The target was a manganese transport regulator from Coriobacteriia, possibly a single domain of it: MTRQDSSEDYLEAILAIRSKRGFCRNVDIAERLDLSRPSVTKAVARLSNLSLVEVVDHDVRLTTAGERLAEETLAKHRFFERMLLDTGVDAEVASKEACRMEHCISADSFEKLSSHLKRTRMSAQ

The starting binder was an antibody Fv, numbered sequentially along each of its VH and VL chains: VH: QITLKESGPTLVKPTQTLTLTCTFSGFSLSTIGIYVSWIRQPPGKALEWLASIYGSDSKLYNPSLKSRLTVTKDTSKNQVVLTMTNMDPVDTATYYCARFILWVIDYWGQGTLVTVSS VL: DIQMTQSPSSLSTSVGDRVTITCRASQNIWSDLAWYQQKPGKAPKLLIADADNLESGVASRFSGSGSGTDFTFTISSLQPEDVATYFCQQDYDLSLTFGQGTKLEIK

Folding the sequences together gives this model.
């Protein structure tokens, strides 16, 4: 797993936590990702240095760039998870494999692939 | 050609368990990319998704209701069964089963109104 | 969970008028939105998938547009048979959610 893959996992987690609770603390990230608090603290600091997050009064917030990357990563996850489920893959396996697949494709390639597959469904009807 | 029909009780008392059967024809759950979903609509309110079941026997539940819901299937009878425990008057709704294929719901059952009252 | 907010809640207009209904998602759902028509006492009918893809057999006066969080459904020239409730549905995640609906009537 590359450093970029790890960043995408963190940003996706922060997006999910904030969507549900309205705020995000390092402990929330650690719990969701099953990581140590020190590891999360280091990762959040790195993401802040990359201008992908801001920490305000212990609240981890996504920047515009961070939110965009998180949203792109989540879109890939949902699409691959759905596709695997539709082909008959078990739900637990589909979720795990979608998490791996989301890191293997650029945003541009993903847009083209997903748009093509959705149009193929409409044509097959 | 493709049809789905909900059957079961139309009146249930509070705390009782609701069991609804969806019987469908014109397709099989063994077909890749097809699954059946249960969706309800309280009078005058929005539709609410309850559960889905795939031919692979994978099951998905609305997280807010998961502890109360069970979905099962009998592929040989073309049936999907929804069970919802501990019914309450707020659960009064029209209950639909629907076919999901390739990211859309393309066929719905006619719906069955289930009233929960003393 | 993704909240879908639809407006207006009701609309009364004349045959031949252009009808516009909007749907807003609580988060980016890209183009993963469908539009349904539900006539009284009937099950919903799919009109548009993937925000702008008209379902086979649906009249060309119906169209959809938008992406991200803001979506629009349009009837270019309202016909008497179009009296119904219209609603959107996100299919971005596996926890499906629906708009509250727009009741469309002819004045």
């Amino acid at each position: 797993m590359t450093r970029q893959d790890s960043s995408e996992d963190y940003l996706e987690a922060i997006l999910a936590i904030r969507s549900k609770r309205g705020f995000c603390r390092n402990v929330d990230i650690a719990e969701r990702l099953d990581l140590s608090r020190p590891s999360v603290t280091k990762a959040v600091a790195r993401l802040s240095n990359l201008s992908l997050v801001e920490v305000v009064d212990h609240d981890v917030r996504l920047t515009t760039a961070g939110e965009r990357l998180a949203e792109e990563t989540l879109a890939k996850h949902r699409f691959f998870e759905r596709m695997l489920l539709d082909t008959g893959v078990d739900a637990e396996v589909a979720s795990k494999e979608a998490c791996r697949m989301e890191h293997c494709i650029s945003a541009d390639s993903f847009e083209k692939l997903s748009s093509h597959l959705k149009r193929t469904r409409m044509s097959a009807q | 050609q493709i049809t789905l029909k909900e059957s079961g009780p139309t009146l249930v008392k509070p705390t009782q368990t609701l069991t609804l059967t969806c019987t469908f024809s014109g397709f099989s759950l063994s077909t890749i990319g097809i699954y059946v979903s249960w969706i309800r609509q309280p009078p005058g309110k929005a539709l609410e998704w309850l559960a889905s079941i795939y031919g692979s026997d994978s099951k998905l539940y609305n997280p807010s209701l998961k502890s109360r819901l069970t979905v099962t299937k009998d592929t040989s009878k073309n049936q999907v069964v929804l069970t919802m425990t501990n019914m309450d008057p707020v659960d009064t709704a029209t209950y639909y089963c629907a076919r999901f294929i390739l990211w859309v719901i393309d066929y719905w059952g006619q719906g069955t109104l289930v009233t929960v009252s003393s | 969970d993704i909240q879908m907010t639809q407006s207006p809640s009701s609309l009364s207009t004349s045959v031949g008028d252009r009808v516009t209904i909007t749907c807003r998602a609580s988060q980016n759902i890209w183009s993963d939105l469908a539009w349904y028509q539900q006539k009284p006492g009937k099950a919903p009918k799919l009109l548009i998938a993937d925000a702008d893809n008209l379902e086979s057999g649906v009249a060309s006066r119906f169209s959809g547009s938008g992406s991200g969080t803001d979506f629009t459904f349009t009837i270019s020239s309202l016909q008497p048979e179009d009296v119904a409730t219209y609603f959107c549905q996100q299919d971005y995640d596996l926890s499906l959610t629906f708009g509250q609906g727009t009741k469309l009537e002819i004045k």

The site lay mainly on helices, within target residues 71–91 and 115–119, and mixed charged with hydrophobic side chains. All structures and binding effects were computed, and none was tested experimentally.

The first trial put glycine in place of VH Leu102 in CDR-H3, whose contacts were unknown because the starting design could not be placed reliably. Computed binding went up, and this variant became the reference, the best design so far. Gly102 only grazed target Arg82, Asp86 and Arg121, suggesting that less bulk or more flexibility let the loop settle.

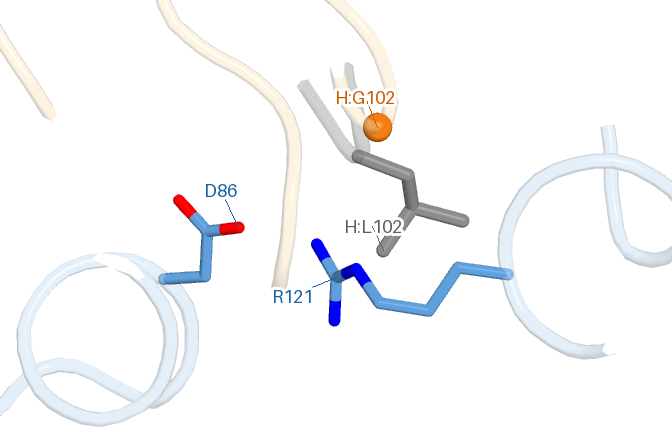
Glycine (new, orange) in place of VH Leu102 (old, gray), with target Asp86 and Arg121 (blue). In every panel, a dashed line is a polar contact in that particular model; the text goes by what most predictions agree on, which may be fewer bonds.

Trial 2 combined lysine in place of VH Tyr35, which skimmed target Arg82 and Asp86, with valine in place of VL Tyr92, which lay against target Ala75 and Arg78 and hydrogen-bonded to the Ala75 backbone. The score hardly moved, and the reference stayed. Lysine put its positive charge near Arg82 and valine kept only Arg78, costs perhaps offset by new hydrogen bonds from VH Tyr54 and Gly102.

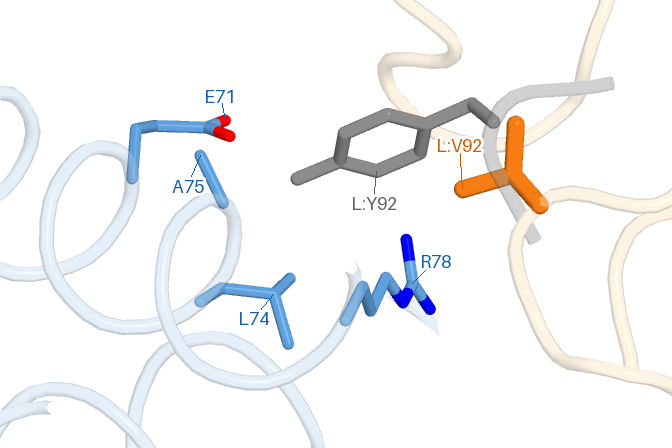
Valine in place of VL Tyr92, with target Ala75 and Arg78.

Trial 3 tested valine in place of VH Trp103, which rested on target Phe79, Arg82 and Lys118. The variant was inferior by the score. It had no dependable binding position, possibly because valine could not cover the same surface.

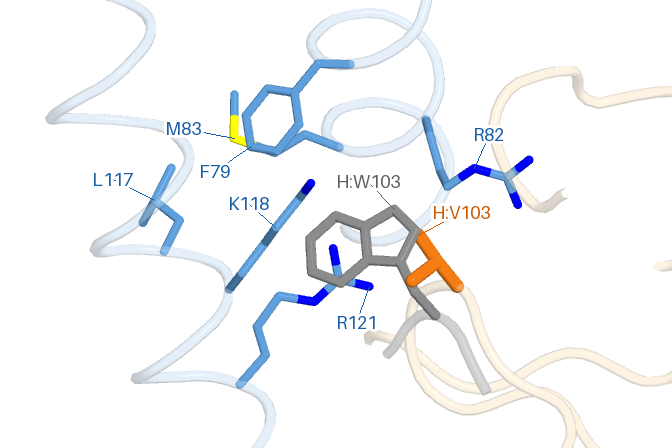
Valine in place of VH Trp103, with target Phe79, Arg82 and Lys118.

Trial 4 put phenylalanine in place of both VH Trp103, on the target's Phe79 patch, and VL Tyr92, beside target Ala75. The modelled interface deteriorated. Both rings had lost a hydrogen-bonding group, but placement was too uncertain to establish a cause.

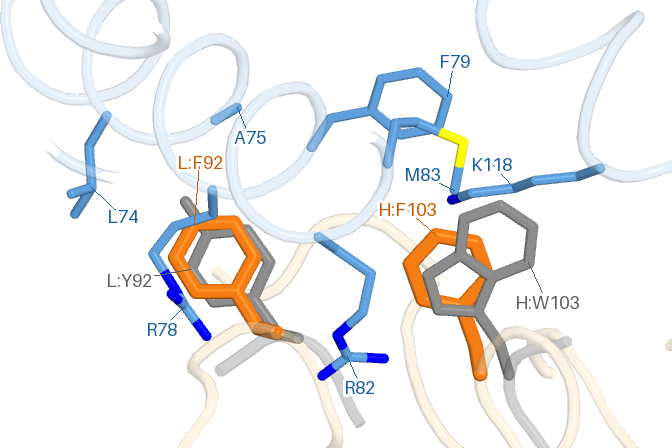
Phenylalanine in place of VH Trp103 and VL Tyr92, with target Ala75 and Phe79.

In trial 5, glutamate stood in place of VH Ser56, a CDR-H2 residue nestled against target Gly88. Computed binding fell sharply, and no reliable placement remained. A longer, charged side chain may not have fitted so near the target loop.

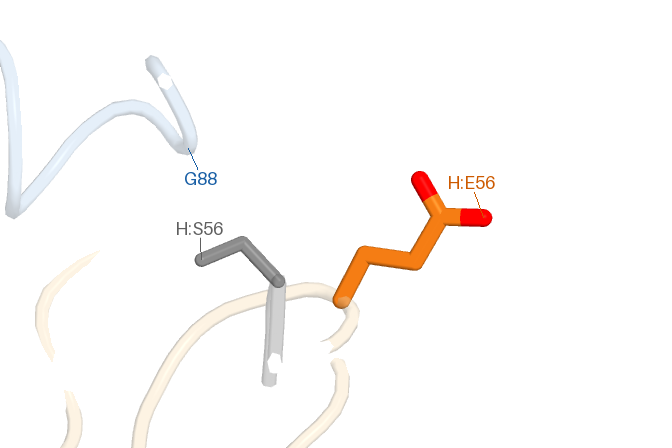
Glutamate in place of VH Ser56, overlaid on the earlier pose, with target Gly88.

Trial 6 put histidine in place of VH Ile101, which leaned on target Gln125. Predicted binding was about the same, and isoleucine stayed. Histidine scarcely reached Gln125, but contacts elsewhere, including a hydrogen bond from VH Trp103 to target Asp86, may have compensated.

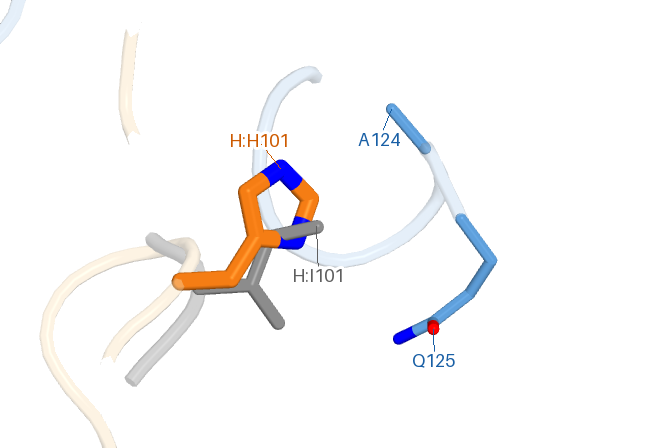
Histidine in place of VH Ile101, with target Ala124 and Gln125.

Trial 7 tested phenylalanine in place of VL Leu94, which met target Glu81, Arg82 and Leu85 from CDR-L3. The variant roughly tied with the reference and was not kept. The ring also reached target Arg78, but leucine apparently supplied enough hydrophobic surface.

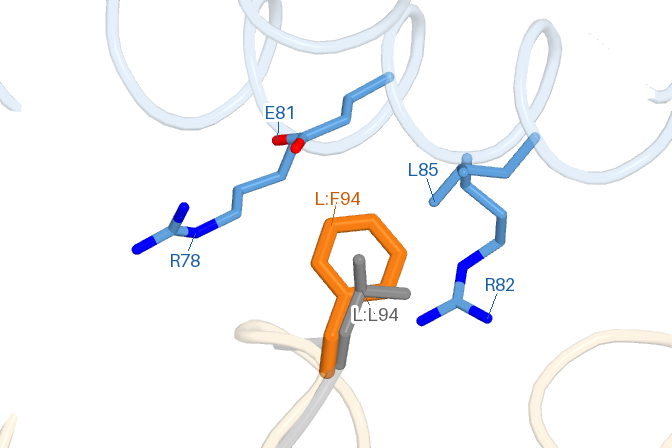
Phenylalanine in place of VL Leu94, with target Arg78, Glu81, Arg82 and Leu85.

Trial 8 paired asparagine in place of VH Ser58, which brushed target Leu85 and Val89 through Ala91, with histidine in place of VH Phe100, which lacked a consistent target partner. The modelled interface improved, and both replacements entered the reference. Asn58 hydrogen-bonded to the Val89 and Ala91 backbones, His100 still had no lasting contact, and VH Trp103 gained a hydrogen bond to target Asp86. The amide's longer reach plausibly helped, although neither replacement was tested alone.

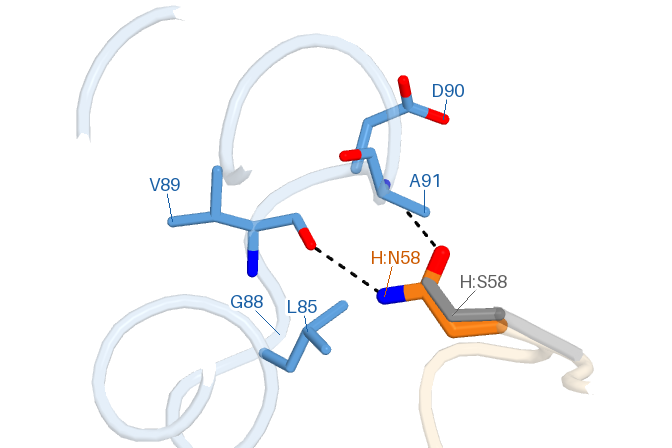
Asparagine in place of VH Ser58, with target Val89, Asp90 and Ala91.

Trial 9 put proline in place of VH Trp103 and asparagine in place of VL Asp93. The tryptophan had touched target Phe79, Arg82, Met83, Asp86 and Lys118, and the aspartate had formed a salt bridge with target Arg78. Computed binding held about level, leaving the reference unchanged. Proline kept only Arg82, and asparagine touched Arg78 without the bridge. New hydrogen bonds to Arg82 from the VL Asn93 backbone and VH Tyr35 may have balanced these losses.

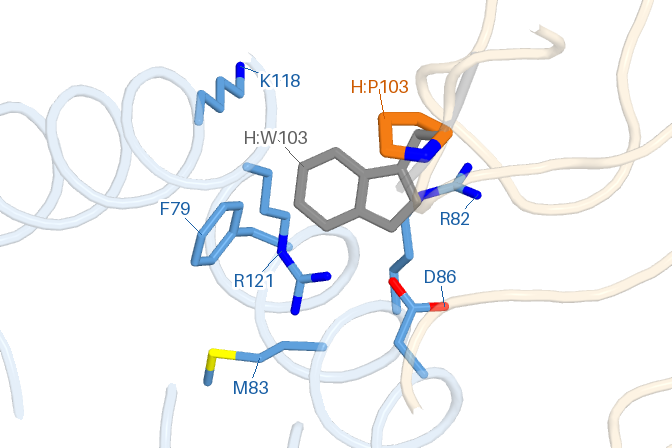
Proline in place of VH Trp103, with target Phe79, Arg82 and Met83.

Trial 10 tested aspartate in place of VH Gly102, then in light contact with target Asp86 and Arg121. This variant was expected to be a weaker binder. Asp102 engaged Arg121, but VH Gly33 lost its backbone hydrogen bond to Asp86, and VH Trp103 left target Lys118. Like leucine, aspartate may have disturbed the loop's fit.

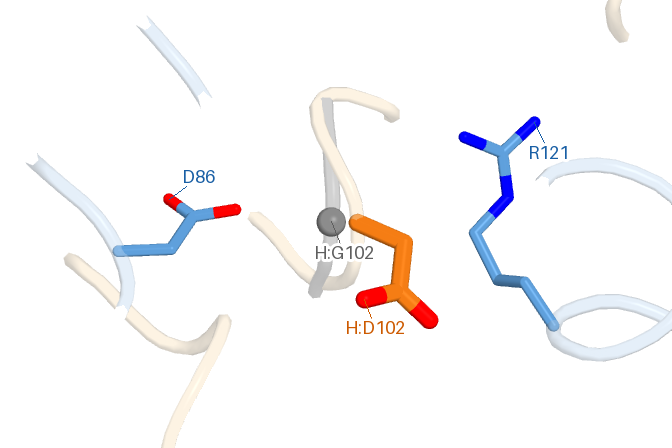
Aspartate in place of VH Gly102, with target Asp86 and Arg121.

Trial 11 put tyrosine in place of VL Asp50, which just reached target Lys118 from CDR-L2. Superior by the score, it became the reference. The ring spread across target Ser115, Lys118 and Arg119, while VL Asp52 and Glu55 formed salt bridges with target Arg119 and Arg121, respectively. Broader coverage of this helix probably outweighed losses elsewhere, including the bridge to target Arg78.

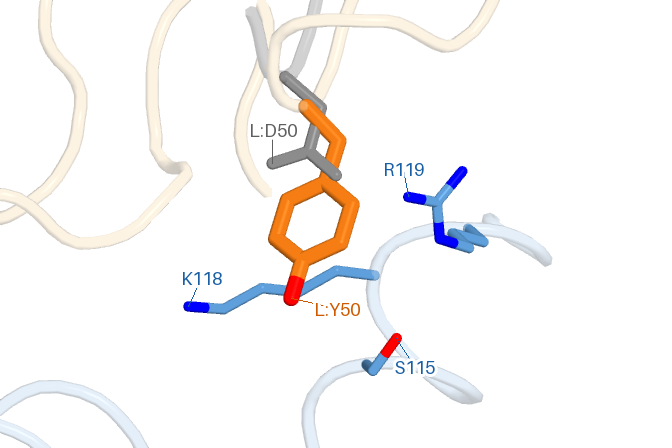
Tyrosine in place of VL Asp50, with target Ser115, Lys118 and Arg119.

In trial 12, arginine stood in place of VH Tyr35, the CDR-H1 residue bordering target Arg82 and Asp86. Computed binding went up, and the replacement was kept. Despite the like charge of Arg82 nearby, arginine formed a salt bridge with Asp86, and the VH Gly102 backbone hydrogen-bonded to Arg82. Lysine had made no such bridge in trial 2, so arginine's reach and geometry may have mattered more than charge alone.

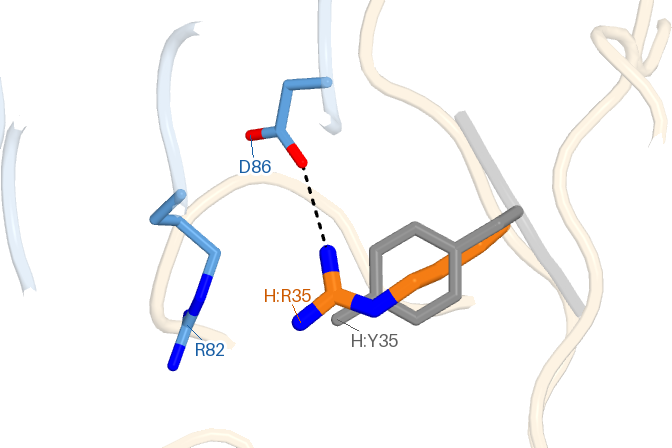
Arginine in place of VH Tyr35, with target Arg82 and Asp86.

Trial 13 isolated phenylalanine in place of VL Tyr92, which covered target Leu74, Ala75 and Arg78 and hydrogen-bonded to the Ala75 backbone. The score was essentially unchanged, and tyrosine remained. Phenylalanine lost the bond but preserved the packing, suggesting that the hydroxyl was dispensable.

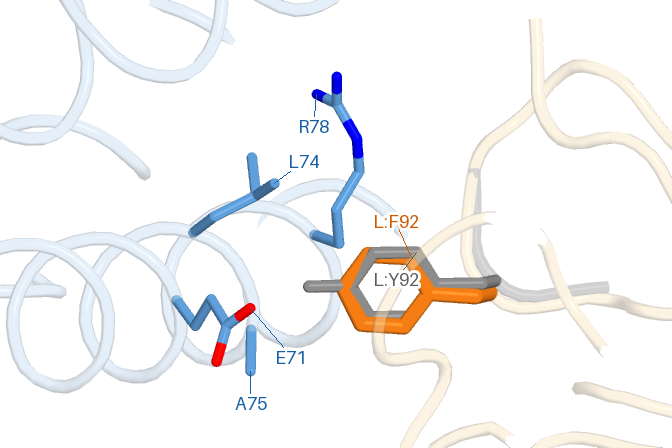
Phenylalanine in place of VL Tyr92, with target Leu74, Ala75 and Arg78.

Trial 14 combined threonine in place of VH Asn58, partner to the target Val89 and Ala91 backbones, with phenylalanine in place of VH Trp103, which spanned target Phe79, Arg82, Met83 and Lys118. The modelled interface deteriorated. Threonine lost the hydrogen bonds, while phenylalanine kept the same neighbours. That pointed toward position 58, though the smaller ring could also have contributed.

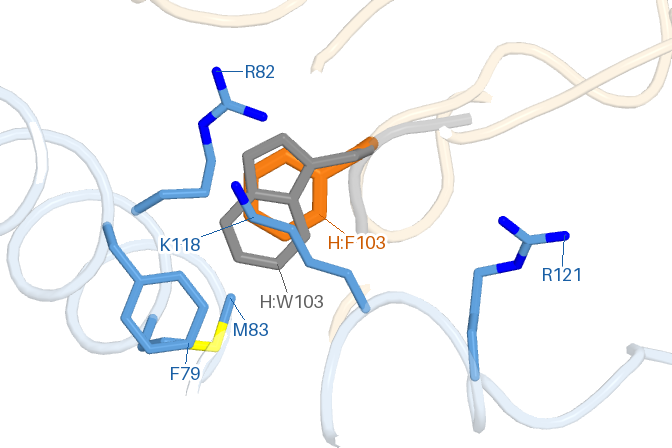
Phenylalanine in place of VH Trp103, with target Phe79, Arg82, Met83 and Lys118.

Trial 15 put asparagine in place of VH Gly33, bonded backbone to backbone with target Asp86, and aspartate in place of VH Trp103 on the target's Phe79 patch. Computed binding went down steeply. Asn33 kept the backbone bond, while Asp103 bridged to target Arg82 but sat near the negative Asp86. Repulsion and lost packing were plausible causes, but the replacements were not separated.

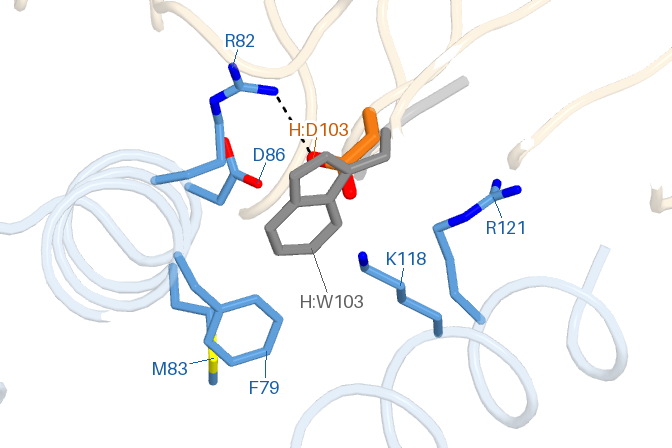
Aspartate in place of VH Trp103, with target Phe79, Arg82 and Asp86.

Trial 16 paired serine in place of VH Gly33, the backbone partner of target Asp86, with asparagine in place of VL Tyr50, which covered target Ser115, Lys118 and Arg119. The result was expected to be a far weaker binder. Serine lost the backbone bond, asparagine only grazed Lys118, and salt bridges to target Asp86 and Arg82 disappeared. A shifted CDR-H1, the missing ring or both could have been responsible.

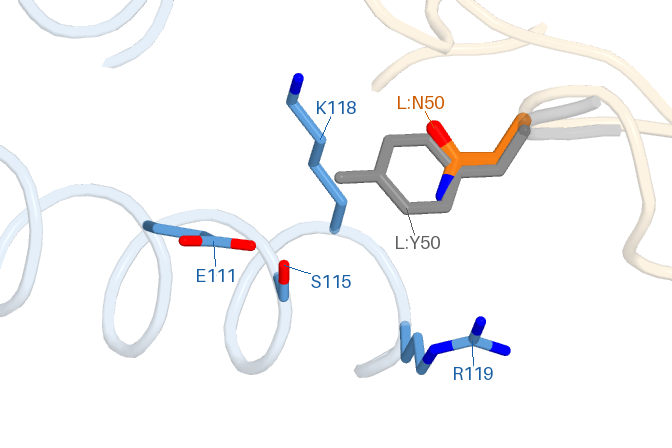
Asparagine in place of VL Tyr50, with target Ser115, Lys118 and Arg119.

Trial 17 tested tyrosine in place of VL Asp32, a CDR-L1 residue salt-bridged to target Lys118. Predicted binding changed little, and the reference stood. Tyrosine only brushed target Phe79 and Lys118, and contacts with target Ser115 and Arg119 vanished, so the contacts did not explain the tie.

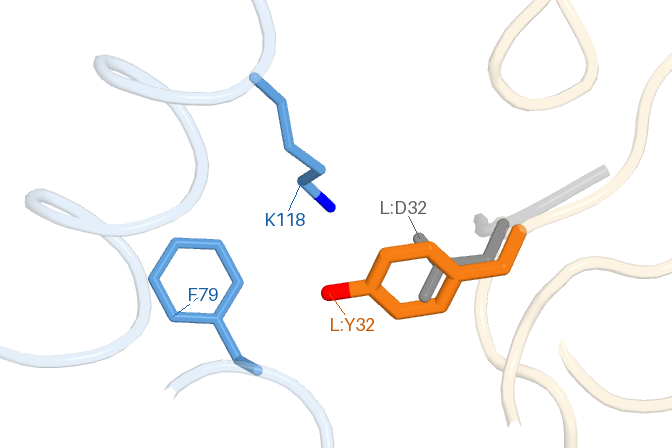
Tyrosine in place of VL Asp32, with target Phe79 and Lys118.

The best design carried VH Arg35, Asn58, His100 and Gly102 with VL Tyr50. Its interface was confidently modelled, and it was far superior to the start by the score.

Its sequence was: VH: QITLKESGPTLVKPTQTLTLTCTFSGFSLSTIGIRVSWIRQPPGKALEWLASIYGSDNKLYNPSLKSRLTVTKDTSKNQVVLTMTNMDPVDTATYYCARHIGWVIDYWGQGTLVTVSS VL: DIQMTQSPSSLSTSVGDRVTITCRASQNIWSDLAWYQQKPGKAPKLLIAYADNLESGVASRFSGSGSGTDFTFTISSLQPEDVATYFCQQDYDLSLTFGQGTKLEIK

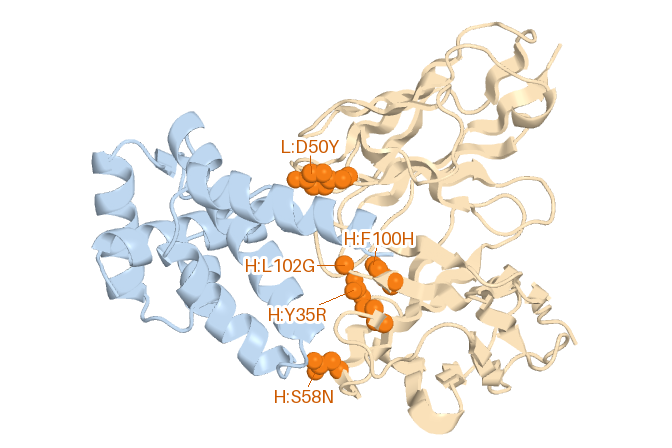
The final complex, with the target pale blue, the binder pale orange and the changed side chains as orange spheres.

The predictions favored a binder centred on target Arg82 and Asp86, with arginine at VH 35 for the salt bridge and glycine at VH 102 for a close backbone approach. Tryptophan at VH 103 covered target Phe79 and Met83 and was the best-supported choice, although proline was tolerated alongside VL Asn93. On the flanks, the models favored tyrosine at VL 50 along the target's Lys118 helix and, on paired evidence only, asparagine at VH 58 against the target backbone. VL 92 accepted tyrosine or phenylalanine, and VL 94 leucine or phenylalanine. The predictions argued against leucine or aspartate at VH 102, valine at VH 103 and glutamate at VH 56. Less directly, they also disfavored phenylalanine or aspartate at VH 103 and the replacement of VH Gly33.